# A helical minibinder against the lipoprotein Blc

The starting design was a 64-residue minibinder that laid two helices against Blc, a bacterial outer membrane lipoprotein. Every structure and binding outcome here came from computation, not from experiment.

Target sequence: MRLRYWLTRATALLGVFLLNGCTQVPEGVTPVSPFQLQSYLGRWYEVARLDHSFEKGLTEVTATYSRREDGGVKVINRGWNNEKNKWKEAIGKAYFLGSENVGSLKVSFFGPFYGGYHIAKLDSDYQMALIVGPSKDYAWILSRQKHPTQTQCDVYFKAAQQLGINQEQWIQVQPCR

Starting binder: DDEDEEEQLEFIIEWLTKIITALREMRRSGKYSPEEIIEAAEEMLESFIEQFEHFLKQQEEENQ

A model of the two together, with the target as the first chain:
Amino acid sequence: MRLRYWLTRATALLGVFLLNGCTQVPEGVTPVSPFQLQSYLGRWYEVARLDHSFEKGLTEVTATYSRREDGGVKVINRGWNNEKNKWKEAIGKAYFLGSENVGSLKVSFFGPFYGGYHIAKLDSDYQMALIVGPSKDYAWILSRQKHPTQTQCDVYFKAAQQLGINQEQWIQVQPCR
Amino acid sequence: DDEDEEEQLEFIIEWLTKIITALREMRRSGKYSPEEIIEAAEEMLESFIEQFEHFLKQQEEENQ
Repeated sequence: MRLRYWLTRATALLGVFLLNGCTQVPEGVTPVSPFQLQSYLGRWYEVARLDHSFEKGLTEVTATYSRREDGGVKVINRGWNNEKNKWKEAIGKAYFLGSENVGSLKVSFFGPFYGGYHIAKLDSDYQMALIVGPSKDYAWILSRQKHPTQTQCDVYFKAAQQLGINQEQWIQVQPCR
Repeated sequence: DDEDEEEQLEFIIEWLTKIITALREMRRSGKYSPEEIIEAAEEMLESFIEQFEHFLKQQEEENQ
């Protein structure tokens, strides 16, 4: 079929650009640099989030990142749905918006529709991260440890407050020690 | 197994509904050619297949 042939050879990337959502870095956010993807791969626990319909009511939330064959990042978001007594998983794909040395990506869970994923703060040992999405209304604090110390959490809540995200806005998914 | 098949059907219906809704909105907007809408449909279907394959693996692991 002419259309399938054309899509596979010439126009697939163009279609993605035409349908991109809010992927620009929000005002006041500076994505981390240098960034080493290899050190960021694997499982992260969601310590806190600004809540939205796609995560509302979910507990035990994790995000797991691995390499795709096409050079992108595979995303597996997993959370427990207490109302249904079932795990909810979503599979996504992410790509760097610029250099791989800058922690600024776009993520899609549905066809050509992407949202921004900007790492606003990251430990030098890759233990905790502050992520900002398409706007400052979308943010997450991630940790390699399920229960980071209160001191570690407070560093990240303070960093978010400097971006205008007050501590009372957060839904705490994992208690800090 | 009847519960597993019901969950599979619900998953399929939810995803196909989302795809149809997105395609109708793209056409209604007037911003896209038919060719561009078909390209988007192919990408949405690829997402659906990947999500469904993962969902099936999760069901299989839960039955282990």

Binder W15, K18, I19 and A22 in helix 1 gathered around F110, part of a target loop running through F113. In helix 2, binder E43 and M44 covered the same loop, and S47 hydrogen-bonded to the backbone of target G111. Binder E50, Q51, H54 and Q58 followed the target strand containing E89 and I91, while binder E7 formed a salt bridge with target K86.

## The middle of helix 2

Once S47E and E50S were introduced, the predicted interaction weakened sharply from that of the starting design. Binder S47 had bonded to target G111, and binder E50 had paired with target R68. The mutant could not be placed reliably, so crowding at the loop and loss of the salt bridge were only possible explanations.

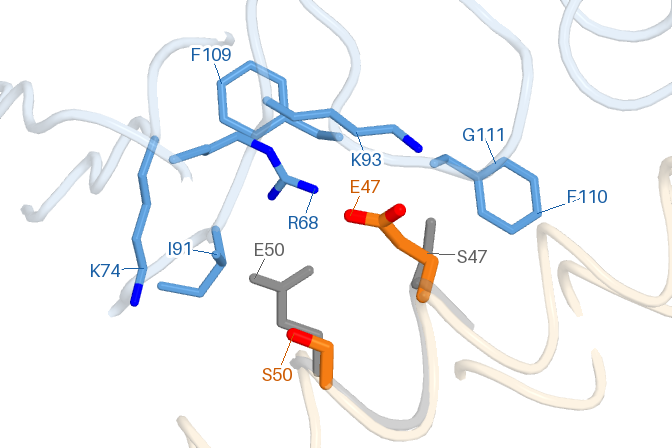
S47E and E50S laid onto the earlier pose near target R68, I91 and G111, with old side chains gray, new ones orange and target residues blue. Throughout, dashed lines are the polar contacts of just the one model drawn; a bond that most other predictions lack is treated as absent in the text.

Mutant Q51N showed a gain in predicted affinity and became the best design so far. Asparagine kept the glutamine's contact and backbone hydrogen bond with target I91, but left target A90 as the binder repositioned. An amide on a shorter arm may have let the helix sit more snugly against the strand.

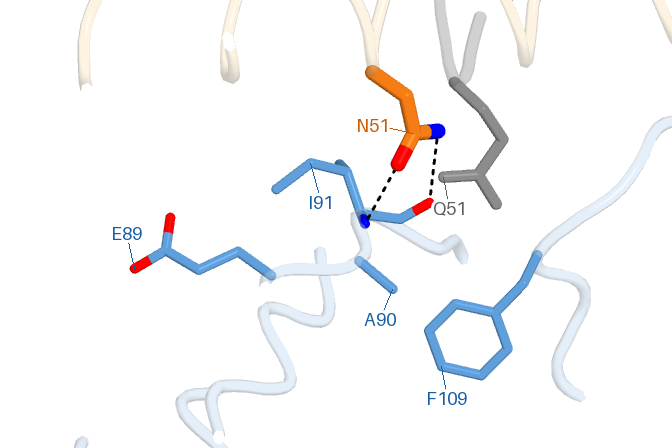
Q51N beside target A90 and I91.

With F52Y and H54A, modelled binding improved relative to the best design so far, and both were kept. Binder position 52 made no lasting contact in either form. Binder H54 had touched target I76, E89 and I91 and hydrogen-bonded to E89, whereas alanine touched only I91. Binder Q58 moved from target E89 to W87, and binder E43 and E62 gained salt bridges with target K93 and K86, respectively. Removing bulk may have let the helix settle, though neither replacement was tested alone.

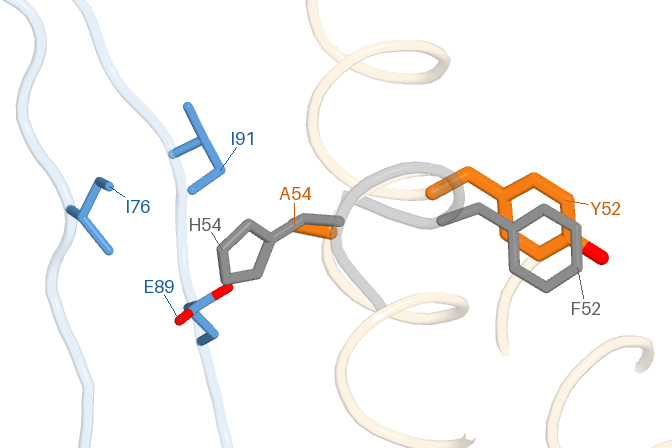
H54A and F52Y with target I76, E89 and I91.

## The aromatic loop and helix 1

The takeaway for M44V was that predicted binding deteriorated, so methionine stayed. It had rested against target F110, P112 and F113. Valine exchanged P112 for G111, and binder M26 picked up target F113. The short, branched side chain probably filled the space along the loop less well.

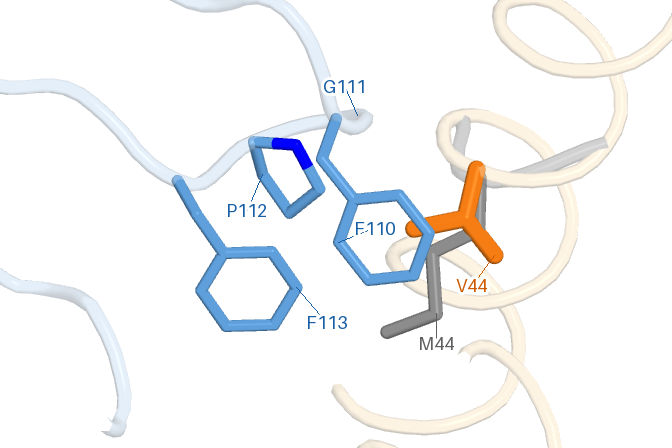
M44V against target F110, G111, P112 and F113.

After E14G was introduced, the computed interaction remained about the same, and the replacement was not kept. The glutamate had no regular partner, and glycine only grazed target A10. Binder E10, T17 and K18 gained contacts with target W6, L7 and L14, respectively, but touching this N-terminal segment brought no evident net benefit.

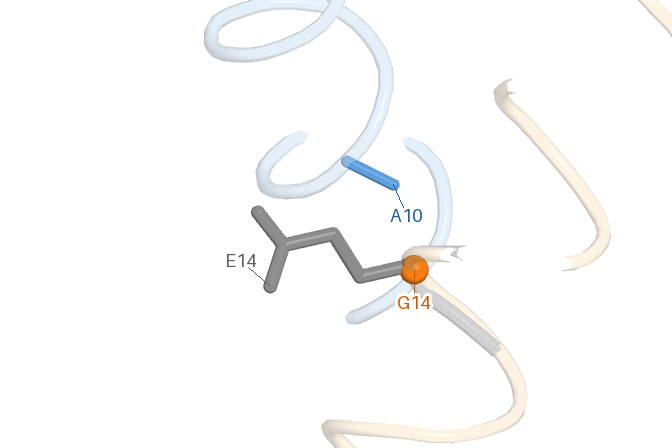
E14G near target A10, with the old binder laid onto the new pose.

The mutant combining E3Y and M44P suffered a large loss in predicted affinity and was dropped. Binder E3 had lain outside the interface, while M44 had covered the target loop. No dependable arrangement emerged for the mutant. A proline disrupting helix 2 was the likelier cause, although the pairing left that unproven.

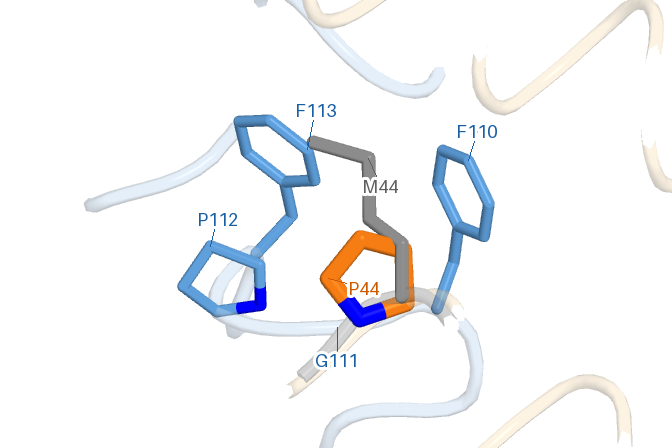
M44P laid onto the earlier pose beside target F110 through F113.

For K18S with N51H, modelled binding fell far below the best design so far, and neither was retained. Binder K18 had leaned on target F17 and F110, whereas serine only brushed A10 and F110. Histidine preserved the backbone hydrogen bond to target I91, but the binder moved, separating its A22 from target F110 and its A54 from target I91. Less cover over the loop, a bulky ring at the strand, or both could have been responsible.

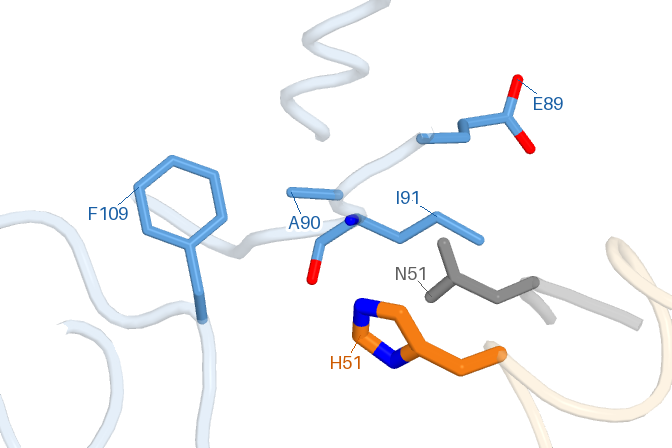
N51H beside target E89, A90, I91 and F109.

The result for M26L was that predicted binding held steady, so M26 remained. Leucine made fuller contact with target F113 than methionine had, and the binder adjusted its position. Exchanging one hydrophobic side chain for another at this margin apparently mattered little.

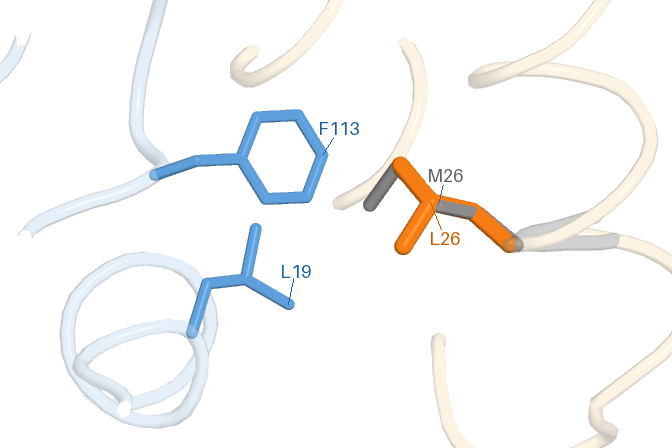
M26L near target L19 and F113, with the old binder laid onto the new pose.

## Along the strands and the neighbouring loop

Once E62Q was in place, the predicted interaction was essentially unaltered, and the mutant was set aside. The salt bridge to target K86 gave way to a glancing contact, which suggested that this charge pair contributed little overall.

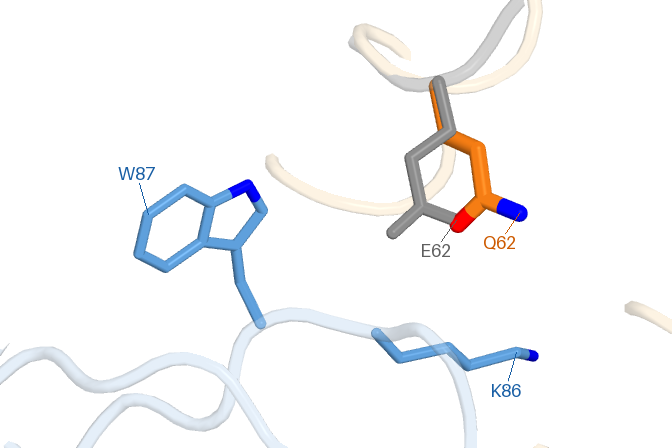
E62Q near target K86 and W87.

The A22E and M44R mutant showed a steep loss in computed affinity and was discarded. Binder A22 and M44 had both touched target F110 and F113. Putting charges against these aromatic rings was plausibly costly, but without a trustworthy model of the complex the new contacts were unknown.

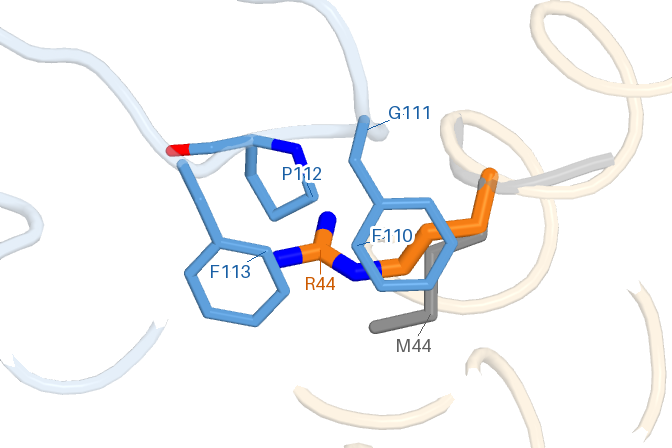
M44R laid onto the earlier pose against target F110 through F113.

With N51S, predicted binding deteriorated greatly relative to the best design so far, and asparagine stayed. Serine lost the backbone hydrogen bond to target I91 and scarcely reached that residue, probably because it was too short. Reach alone could not explain the preference here, since glutamine had made the same bond and fared less well than asparagine.

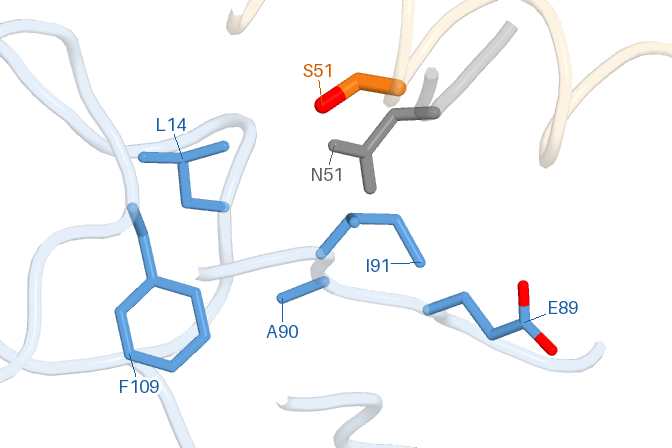
N51S near target A90, I91 and F109.

The upshot of W15Y with A54H was weaker modelled binding, and neither was kept. Tyrosine lay against target F110 as tryptophan had. Histidine recovered its contact with target I76 and its hydrogen bond to E89, while binder Q58 swung back from target W87 to E89. This fitted a preference for a small residue at binder position 54, although the smaller ring at position 15 could also have contributed.

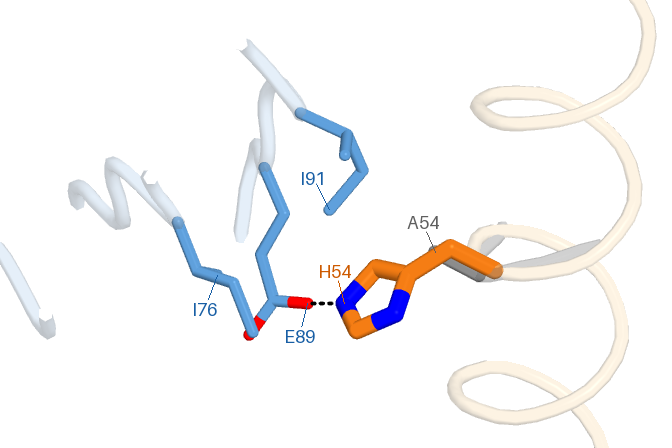
A54H against target I76, E89 and I91.

When A40W and S47F were introduced, the expected interaction weakened drastically, and the pair was rejected. Binder A40 had sat against target P112, and binder S47 against target F110 and G111. The mutant's placement was uncertain. Two large rings may have found no room by the loop, and phenylalanine could not supply serine's side-chain hydrogen bond.

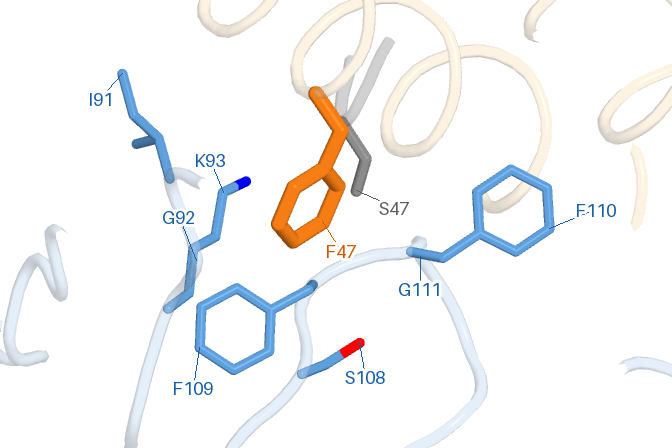
S47F laid onto the earlier pose near target K93, F110 and G111.

The mutant carrying E25D and E50R lost predicted affinity and was not taken forward. Aspartate gave up a faint contact with target L14. Arginine kept the contact with target I91 and added a hydrogen bond to its backbone, but brought positive charge close to target R68 and K93. Target K93 switched from binder E43 to E46, and binder Q58 lost its packing against target W87. Repulsion may have outweighed the added bond.

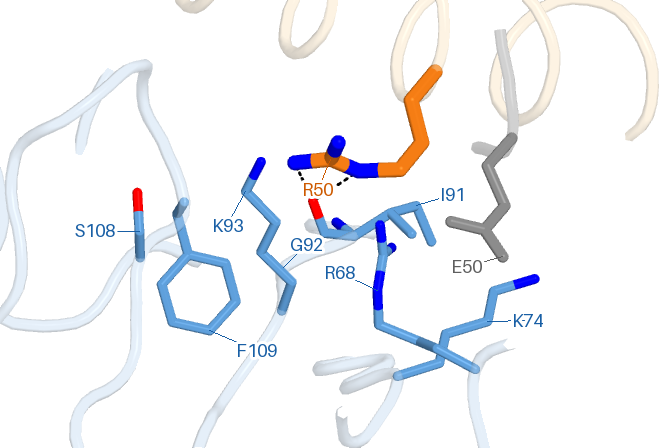
E50R among target R68, I91 and K93.

## The W87 patch and the loop edge

With Q58V and E62N, computed binding improved on the best design so far, and both were carried forward. Valine lay against target W87 and E89, giving up the glutamine's hydrogen bond to the W87 backbone. Binder N62 now bonded to that backbone and touched target K86 and W87, in place of the former salt bridge. The pair seemed to share the work, one adding nonpolar contact and the other preserving the hydrogen bond.

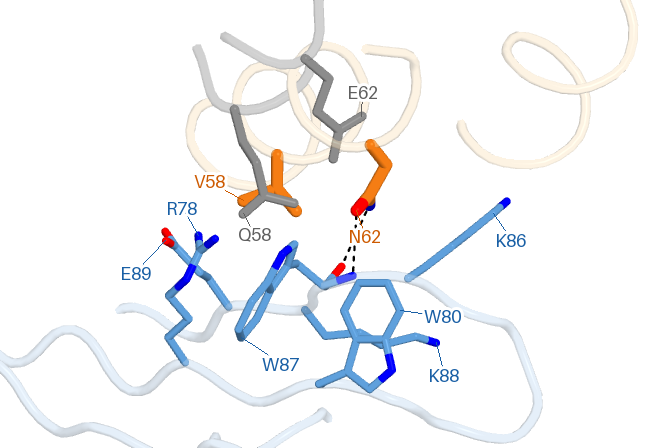
Q58V and E62N beside target K86, W87 and E89.

The takeaway for S47D was that predicted binding held level, so serine stayed. Aspartate kept the hydrogen bond to target G111 and formed a salt bridge with K93, but no longer rested on F110. The binder moved, and its E50 paired with target K74. The gains and losses may have cancelled.

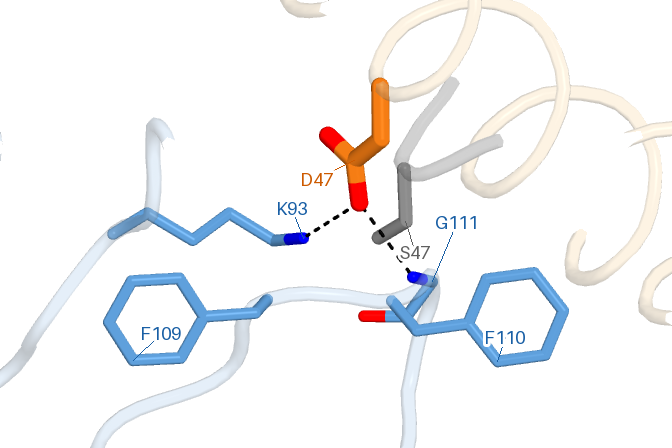
S47D near target K93, F110 and G111.

Once S47D and E53K were introduced together, the modelled interaction again changed little, and neither was adopted. Binder D47 made the same bonds to target K93 and G111, while position 53 stayed clear of the target. Binder M26 met target F113 and binder E50 paired with target K74, but binder E43 lost target K93. The new salt bridge to K93 may simply have replaced the old one.

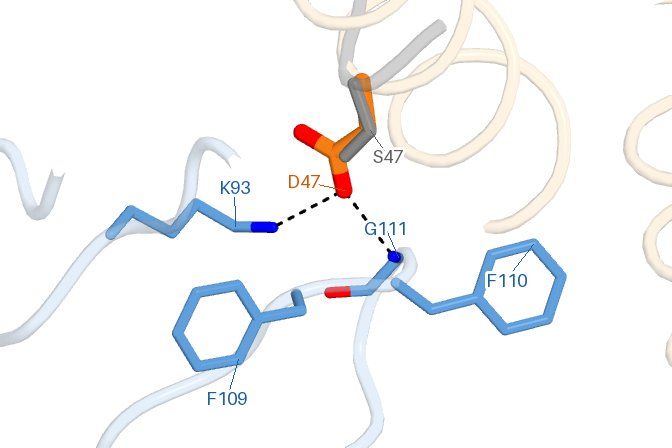
S47D in the double mutant, beside target K93, F110 and G111.

## The interface as a whole

The best design overall carried Q51N, F52Y, H54A, Q58V and E62N. It was predicted to bind far better than the start, with a confidently modelled interface.

Final binder: DDEDEEEQLEFIIEWLTKIITALREMRRSGKYSPEEIIEAAEEMLESFIENYEAFLKVQEENNQ

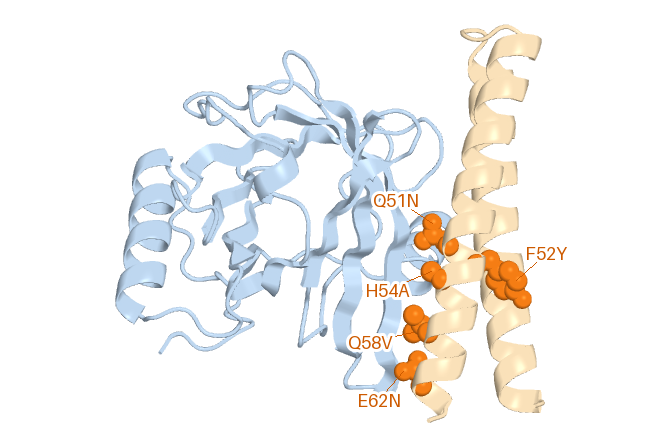
The final complex, with the target pale blue, the binder pale orange and side chains that differ from the start as orange spheres.

At the target's F110–F113 loop, the predictions favored a largely nonpolar cover from binder W15, I19, A22 and M44, together with the long side chain of K18. Binder position 47 suited a small polar residue, serine or aspartate, bonded to the backbone of target G111.

Along the strands, they favored asparagine at binder position 51 to bond with the backbone of target I91. Paired replacements also supported alanine at 54, glutamate at 50 near target R68, and valine at 58 with asparagine at 62 against target W87.

The predictions argued against valine at binder position 44 and serine at 51. With less certainty, because these came in pairs, they disfavored proline at 44, charges at 22 and 44, large side chains at 40 and 47, and positive charge at 50.